Design review of a minibinder against a Bacillaceae single-stranded DNA-binding protein

The target is a single-stranded DNA-binding protein from Bacillaceae, a type of protein that coats exposed DNA during replication and repair. The site under review is a surface of β-strands and adjoining loops, with a mix of aromatic, polar and charged side chains.

Target sequence: MINQVTLVGRLTKDPQMRYTADGKAVLNVTLAVNRQFKNQGGDYEADFVLCTMWKRAAENTAKYCNKGSVLGVVGRIQTRNYDNETGKKVYVTEVVAEQVKFLDGRPVQQQPFPAKPQTQTVPQEQRPAQQPQQRSSEVDQTLPVF

Starting binder, a helical design of 78 residues: QSSREERLAAKARRIRRQARDYFYNYKEDNGLSDKEFDRLIDEAAEKFLKENISAGSAMSDVEIFSKLQDKFEELLNQ

The two are predicted to dock like this:
Amino acid sequence: MINQVTLVGRLTKDPQMRYTADGKAVLNVTLAVNRQFKNQGGDYEADFVLCTMWKRAAENTAKYCNKGSVLGVVGRIQTRNYDNETGKKVYVTEVVAEQVKFLDGRPVQQQPFPAKPQTQTVPQEQRPAQQPQQRSSEVDQTLPVF
Amino acid sequence: QSSREERLAAKARRIRRQARDYFYNYKEDNGLSDKEFDRLIDEAAEKFLKENISAGSAMSDVEIFSKLQDKFEELLNQ
Repeated sequence: MINQVTLVGRLTKDPQMRYTADGKAVLNVTLAVNRQFKNQGGDYEADFVLCTMWKRAAENTAKYCNKGSVLGVVGRIQTRNYDNETGKKVYVTEVVAEQVKFLDGRPVQQQPFPAKPQTQTVPQEQRPAQQPQQRSSEVDQTLPVF
Repeated sequence: QSSREERLAAKARRIRRQARDYFYNYKEDNGLSDKEFDRLIDEAAEKFLKENISAGSAMSDVEIFSKLQDKFEELLNQ
């Protein structure tokens, strides 16, 4: 069976991650996906898609993204339902993310990300093992303060 | 009413009609009854319109949704 969705859109809010009772990271977000054409009033409408992210995808999205961040999501549609107080079933449709790519084109001032394997012409037999290690020398200067 | 105010209200009503699907995780996470959930959605929409309609704003769907979501969260946390 085929069930795959690919979306590019923006977060509607700063992501707030939580943990389930068994310790798994989960993030529920809404992704705003603009339509590529104007309506009769001259405005671009958006589709709002519920997305659920688990584990490292949830952690990375919460760490590196905020309201307005542009994400690529590859995942699957999942439906669930509940009975409301009048006994009628209500259905909720969401995308469960399998891959998330951060597509915001603005520069981000952060320490380097953990290394991904970079394609090089060199086989994998060596690693740069050296890191410069600096030790601060002694006493800081304390300010006299009144 | 200006036509800009009417367009904002129409956009907000369209987004509000779908808000139950968009905000469902809030209902579950906070243990809300259907009645409480619907009341909060309606109140958030009313506060949004009162705060924004007089500005005659040309808000995008994304900004309207984000502001409705902000209002809903404010009401949850009172």

All structures and binding outcomes here are computed predictions, not measurements. Each trial mutates the parent, meaning the best design so far, and is compared with it. Mutations are always in the binder.

Trial 1. Phe65→Ile changes helix 3 of the starting design, which has no reliable placement on the target and so no assignable contacts. This variant is predicted to bind worse and is dropped. Its placement is also uncertain, so contacts cannot explain the cost of trading the ring for a branched side chain.

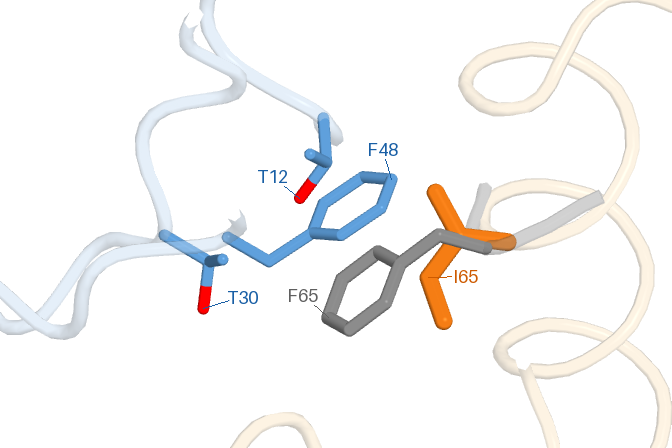
Phe65→Ile, with the old side chain in gray, the new one in orange, and target Thr12, Thr30 and Phe48 in blue. In every panel, a dashed line is a polar contact in that particular model; the discussion ignores those that don't recur across predictions.

Trial 2. Phe65→Trp enlarges the same ring, whose partners are unknown. With tryptophan in place, the binder is expected to bind worse, and the parent stays. The larger aromatic surface yields no dependable pose.

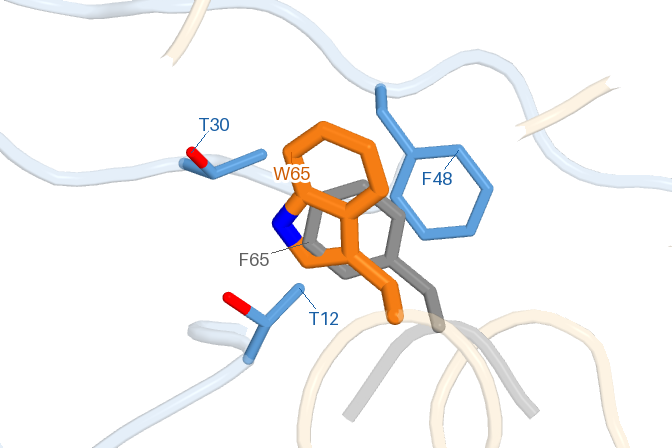
Phe65→Trp with target Thr12, Thr30 and Phe48.

Trial 3. Phe65→Leu replaces that ring with an aliphatic side chain suited to helices. The mutation impairs predicted binding and is set aside. The complex remains too uncertain to show why.

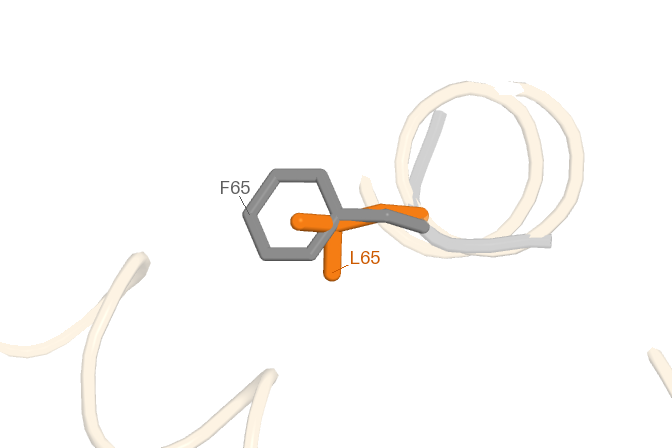
Phe65→Leu, with the old binder laid onto the new pose and no target residue close enough to draw.

Trial 4. Phe65→Ser makes the same position small and polar. For this variant, modelled binding is worse, again without a settled pose. Phe65 stays, and its advantage over four different replacements suggests that its shape matters as well as its hydrophobicity.

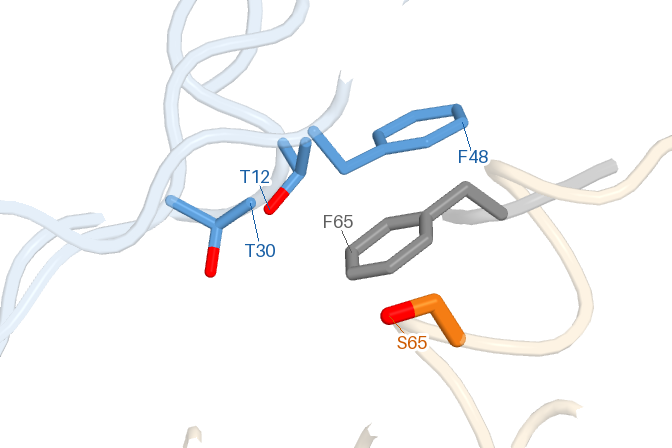
Phe65→Ser with target Thr12, Thr30 and Phe48.

Trial 5. Lys11→Arg keeps the positive charge at a helix 1 position with no established partner. With arginine there, the binder is predicted to bind worse, so lysine remains. Neither version docks reliably, leaving the cause open.

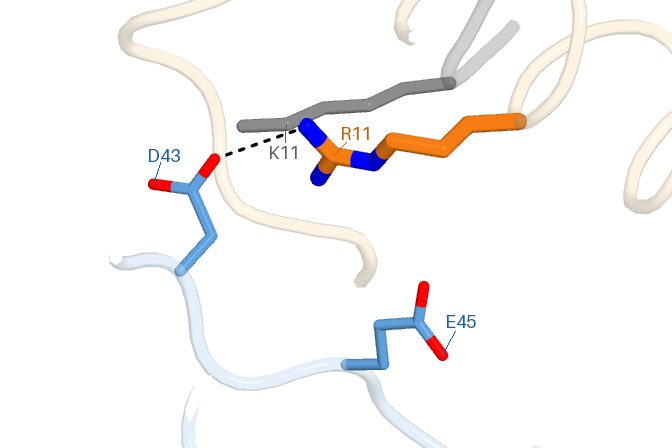
Lys11→Arg with target Asp43 and Glu45.

Trial 6. Lys35→Gly/Glu73→Gln removes a charge from each of helices 2 and 3, where contacts are likewise undefined. The pair weakens computed binding and is dropped. The pose is still unresolved. Glycine may destabilize helix 2, but the two effects cannot be separated.

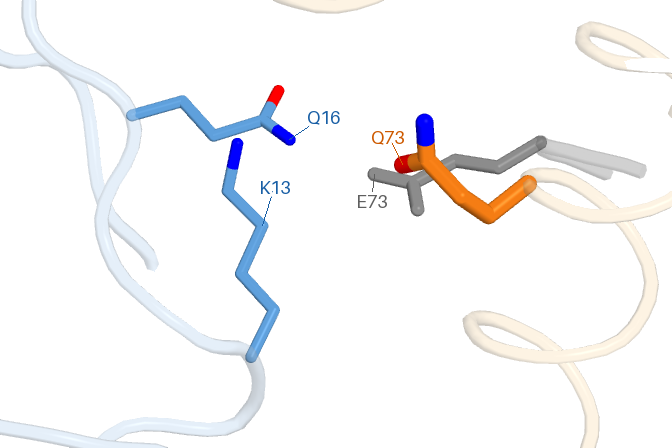
Glu73→Gln with target Lys13 and Gln16.

Trial 7. Ser66→Met lengthens a small polar residue in helix 3 that has no assignable contacts. This variant is predicted to bind far better and becomes the parent. The binder now takes a confident pose, with Met66 against target Thr12 and Lys67. Its flexible, nonpolar chain probably anchors the helix by covering the threonine methyl group and the hydrocarbon part of the lysine.

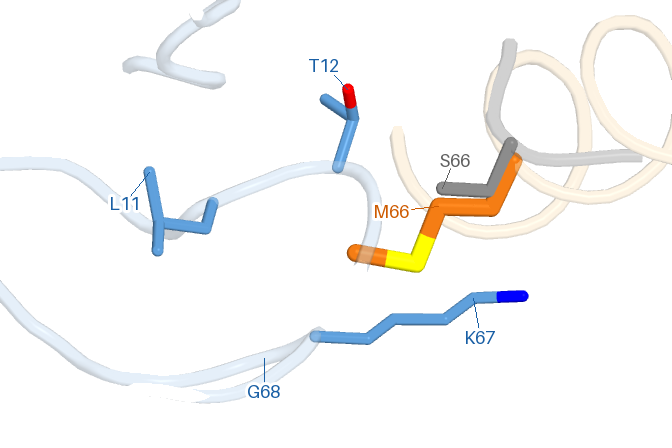
Ser66→Met with target Leu11, Thr12, Lys67 and Gly68.

Trial 8. Glu28→Arg reverses the charge of a helix 1 residue that only grazes target Arg80. With this mutation, the binder is expected to bind better, and it is carried forward. Arg28 hydrogen bonds to target Asn28, although it lies near the positive target Arg18. The new bond may outweigh that repulsion.

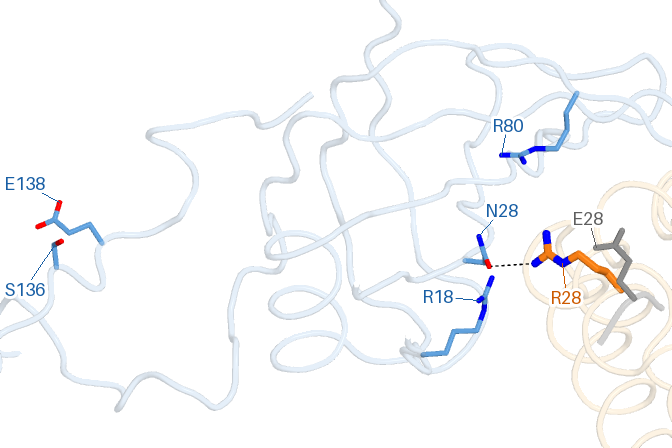
Glu28→Arg with target residues including Arg18, Asn28 and Arg80.

Trial 9. Asp34→Glu/Met59→Phe alters helix 2 and a loop. Binder Asp34 rests against target Glu85 and makes a backbone hydrogen bond to it despite their like charges, while Met59 has no persistent target contact. The pair impairs predicted binding and is not kept. Glu34 retains the packing and backbone bond, and adds packing and a hydrogen bond with target Asn84. Phe59 finds no steady partner. These contacts do not explain the decline.

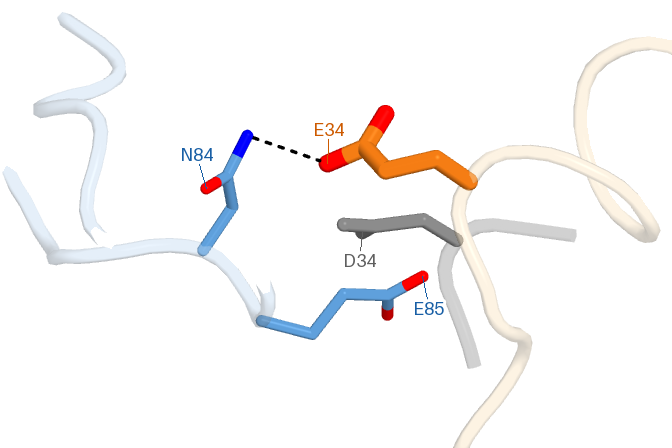
Asp34→Glu with target Asn84 and Glu85.

Trial 10. Ser33→Asn/Gln69→Glu changes a loop serine that brushes target Glu85, and a helix 3 glutamine that hydrogen bonds to target Thr12 and lies against target Lys13. For this variant, modelled binding is better, and both mutations join the parent. Asn33 packs more fully against Glu85, and Glu69 keeps both of the glutamine's contacts. Closer loop packing or a negative charge near Lys13 could help, but neither is tested alone.

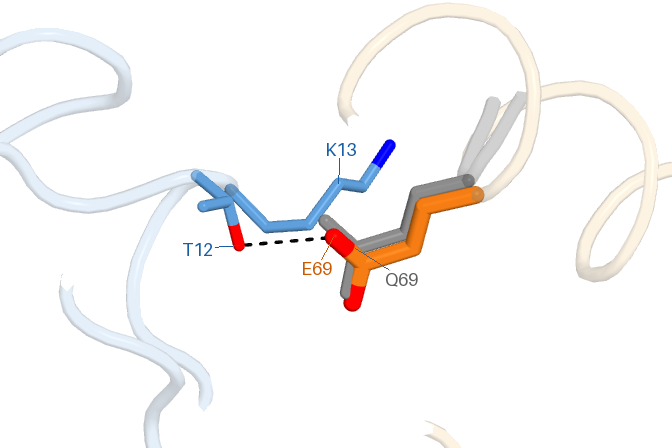
Gln69→Glu with target Thr12 and Lys13.

Trial 11. Tyr24→Arg/Arg28→Ile changes two helix 1 residues. Tyr24 sits against target Tyr82 and Val92, while Arg28 bonds to target Asn28 near target Arg18 and Arg80. With both mutations, the binder is predicted to bind worse, and the parent stands. Arg24 touches only Val92, and Ile28 takes up Tyr82. Binder Lys27 gains a salt bridge to target Glu85, but binder Asn25 leaves Asn28 and binder Asp34 loses its bond to the Glu85 backbone. Lost aromatic packing and hydrogen bonds may together outweigh the relief from repulsion.

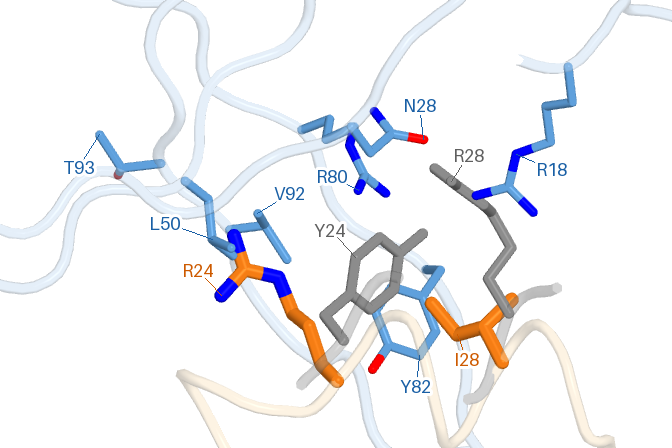
Tyr24→Arg/Arg28→Ile with target residues including Arg18, Asn28, Arg80, Tyr82 and Val92.

Trial 12. Asp34→Val/Phe65→Trp replaces an aspartate that makes two hydrogen bonds with target Glu85, and a ring seated on target Thr12, Thr30 and Phe48. The pair greatly weakens computed binding and is dropped. Val34 keeps its packing and its own backbone bond but loses the bond to the Glu85 backbone, while Trp65 touches the same three residues. Binder Ile15 gains contact with Phe48, and binder Lys27 pairs with Glu85. However, binder Tyr24 leaves target Val92, and binder Arg28 and Glu69 lose their bonds to target Asn28 and Thr12, respectively. Such scattered changes suggest that the whole binder shifts.

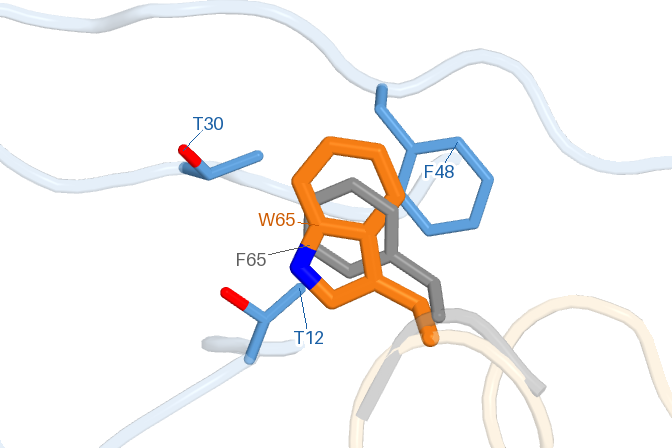
Phe65→Trp, from the double mutant, with target Thr12, Thr30 and Phe48.

Trial 13. Asn33→Tyr/Glu69→Val replaces the loop residue lying against target Glu85 and the helix 3 residue that engages target Thr12 and Lys13. This variant is predicted to bind far worse and is discarded. It no longer has a reliable pose. Valine offers neither a side-chain hydrogen bond nor a negative charge, and tyrosine may crowd the loop, so either could be responsible.

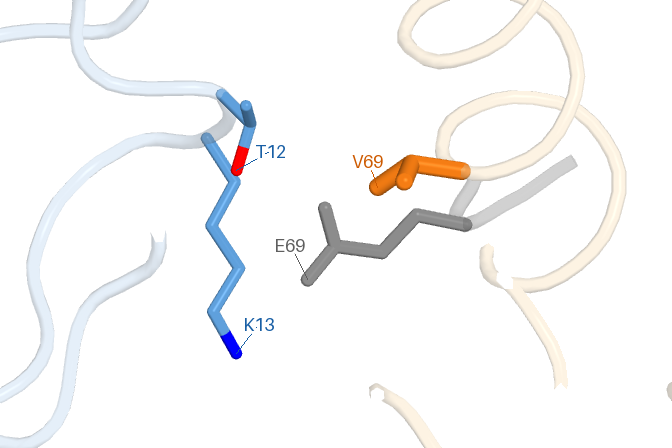
Glu69→Val with target Thr12 and Lys13.

Trial 14. Arg14→Gln/Tyr22→Gln changes helix 1 residues that rest on target Glu45 and Phe48, respectively. With the two glutamines, the binder is expected to bind far worse, and neither is kept. Gln14 has no lasting contact, and binder Tyr24 loses target Val92. Gln22 still touches Phe48 and hydrogen bonds to the target backbone at Phe48 and Leu50. Those bonds apparently cannot replace the packing of the larger side chains.

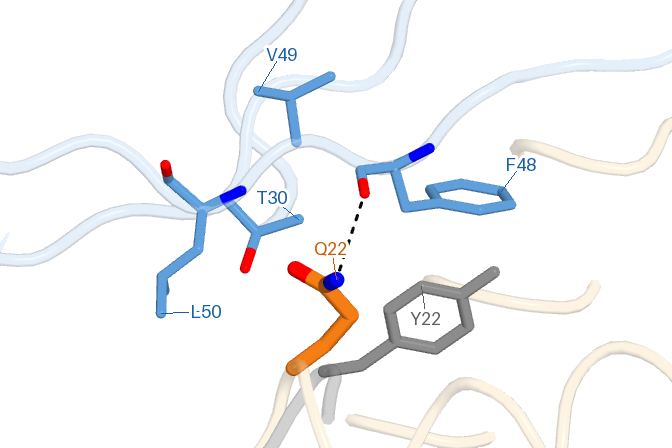
Tyr22→Gln with target Thr30, Phe48, Val49 and Leu50.

Trial 15. Tyr22→His puts a smaller, more polar ring in place of the tyrosine on target Phe48. The mutation sharply impairs predicted binding, so tyrosine stays. His22 contacts target Phe48 and Val49 and bonds to the Phe48 backbone. Binder Lys27 pairs with target Glu85, while binder Asp34 trades its bond to the Glu85 backbone for one to target Asn84. As with glutamine, added polar contacts accompany a loss, suggesting that Phe48 is better matched by a broad aromatic ring.

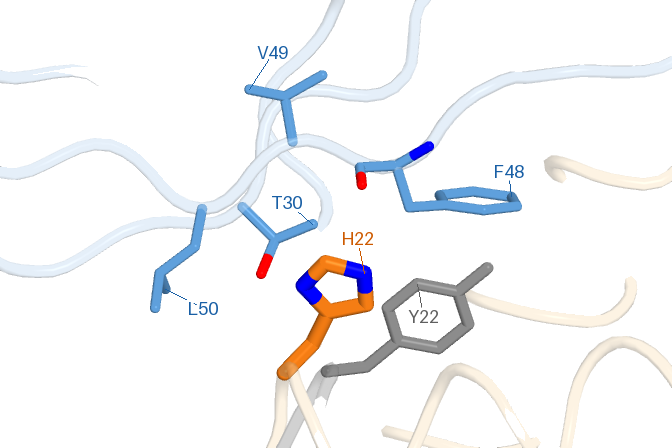
Tyr22→His with target Thr30, Phe48, Val49 and Leu50.

Trial 16. Phe65→Trp is made alone in the current parent, where the phenylalanine lies on target Thr12, Thr30 and Phe48. For this variant, modelled binding is far worse, and the parent is retained. Trp65 keeps those neighbors, and binder Tyr22 gains a bond to the Phe48 backbone and contact with target Leu50. Binder Arg28 moves away from target Arg80 and, as in trial 12, loses its bond to target Asn28, while binder Tyr24 again leaves target Val92. Tryptophan alone thus suffices for a large predicted loss, perhaps because its bulk displaces helix 1 on the target.

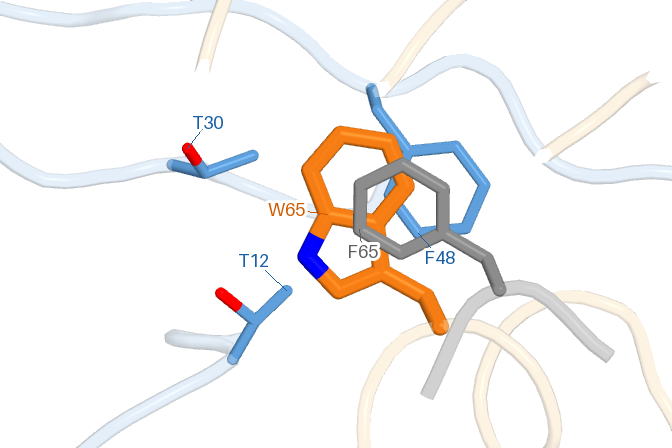
Phe65→Trp as a single mutation, with target Thr12, Thr30 and Phe48.

The best design overall comes from trial 10 and carries Glu28→Arg/Ser33→Asn/Ser66→Met/Gln69→Glu. It has a confidently modelled interface and is predicted to bind far better than the start.

Final sequence: QSSREERLAAKARRIRRQARDYFYNYKRDNGLNDKEFDRLIDEAAEKFLKENISAGSAMSDVEIFMKLEDKFEELLNQ

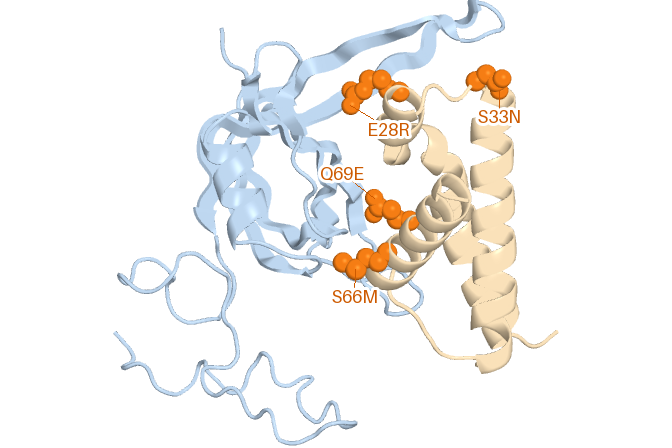
The final complex, with the target in pale blue, the binder in pale orange and side chains that differ from the start as orange spheres.

The predictions favor a binder that covers target Thr12, Thr30 and Phe48 with closely fitted side chains. The clearest preferences in the binder are phenylalanine at 65, methionine at 66 reaching target Thr12 and Lys67, and tyrosine at 22 against Phe48. Arginine at 28, bonded to target Asn28, is favored over glutamate despite the positive charges nearby.

Paired mutations give less direct support for binder Tyr24 on target Tyr82 and Val92, binder Arg14 on target Glu45, the polar binder Asn33 and Asp34 at target Glu85, and binder Glu69 at target Thr12 and Lys13. The final model also has salt bridges from binder Lys11 to target Asp43, from binder Asp70 to target Lys13 and Lys67, and from binder Glu73 to target Lys13. Binder Asp61 meets target Glu45 and Ala46, and binder Val62 meets target Ala32, though neither position is tested.

The predictions disfavor enlarging the ring at 65, or replacing the one at 22 with a smaller polar side chain. They also caution against trading fit for extra polar contacts: hydrogen bonds from position 22 to the target backbone, and the salt bridge from binder Lys27 to target Glu85, are gained only in variants expected to bind worse.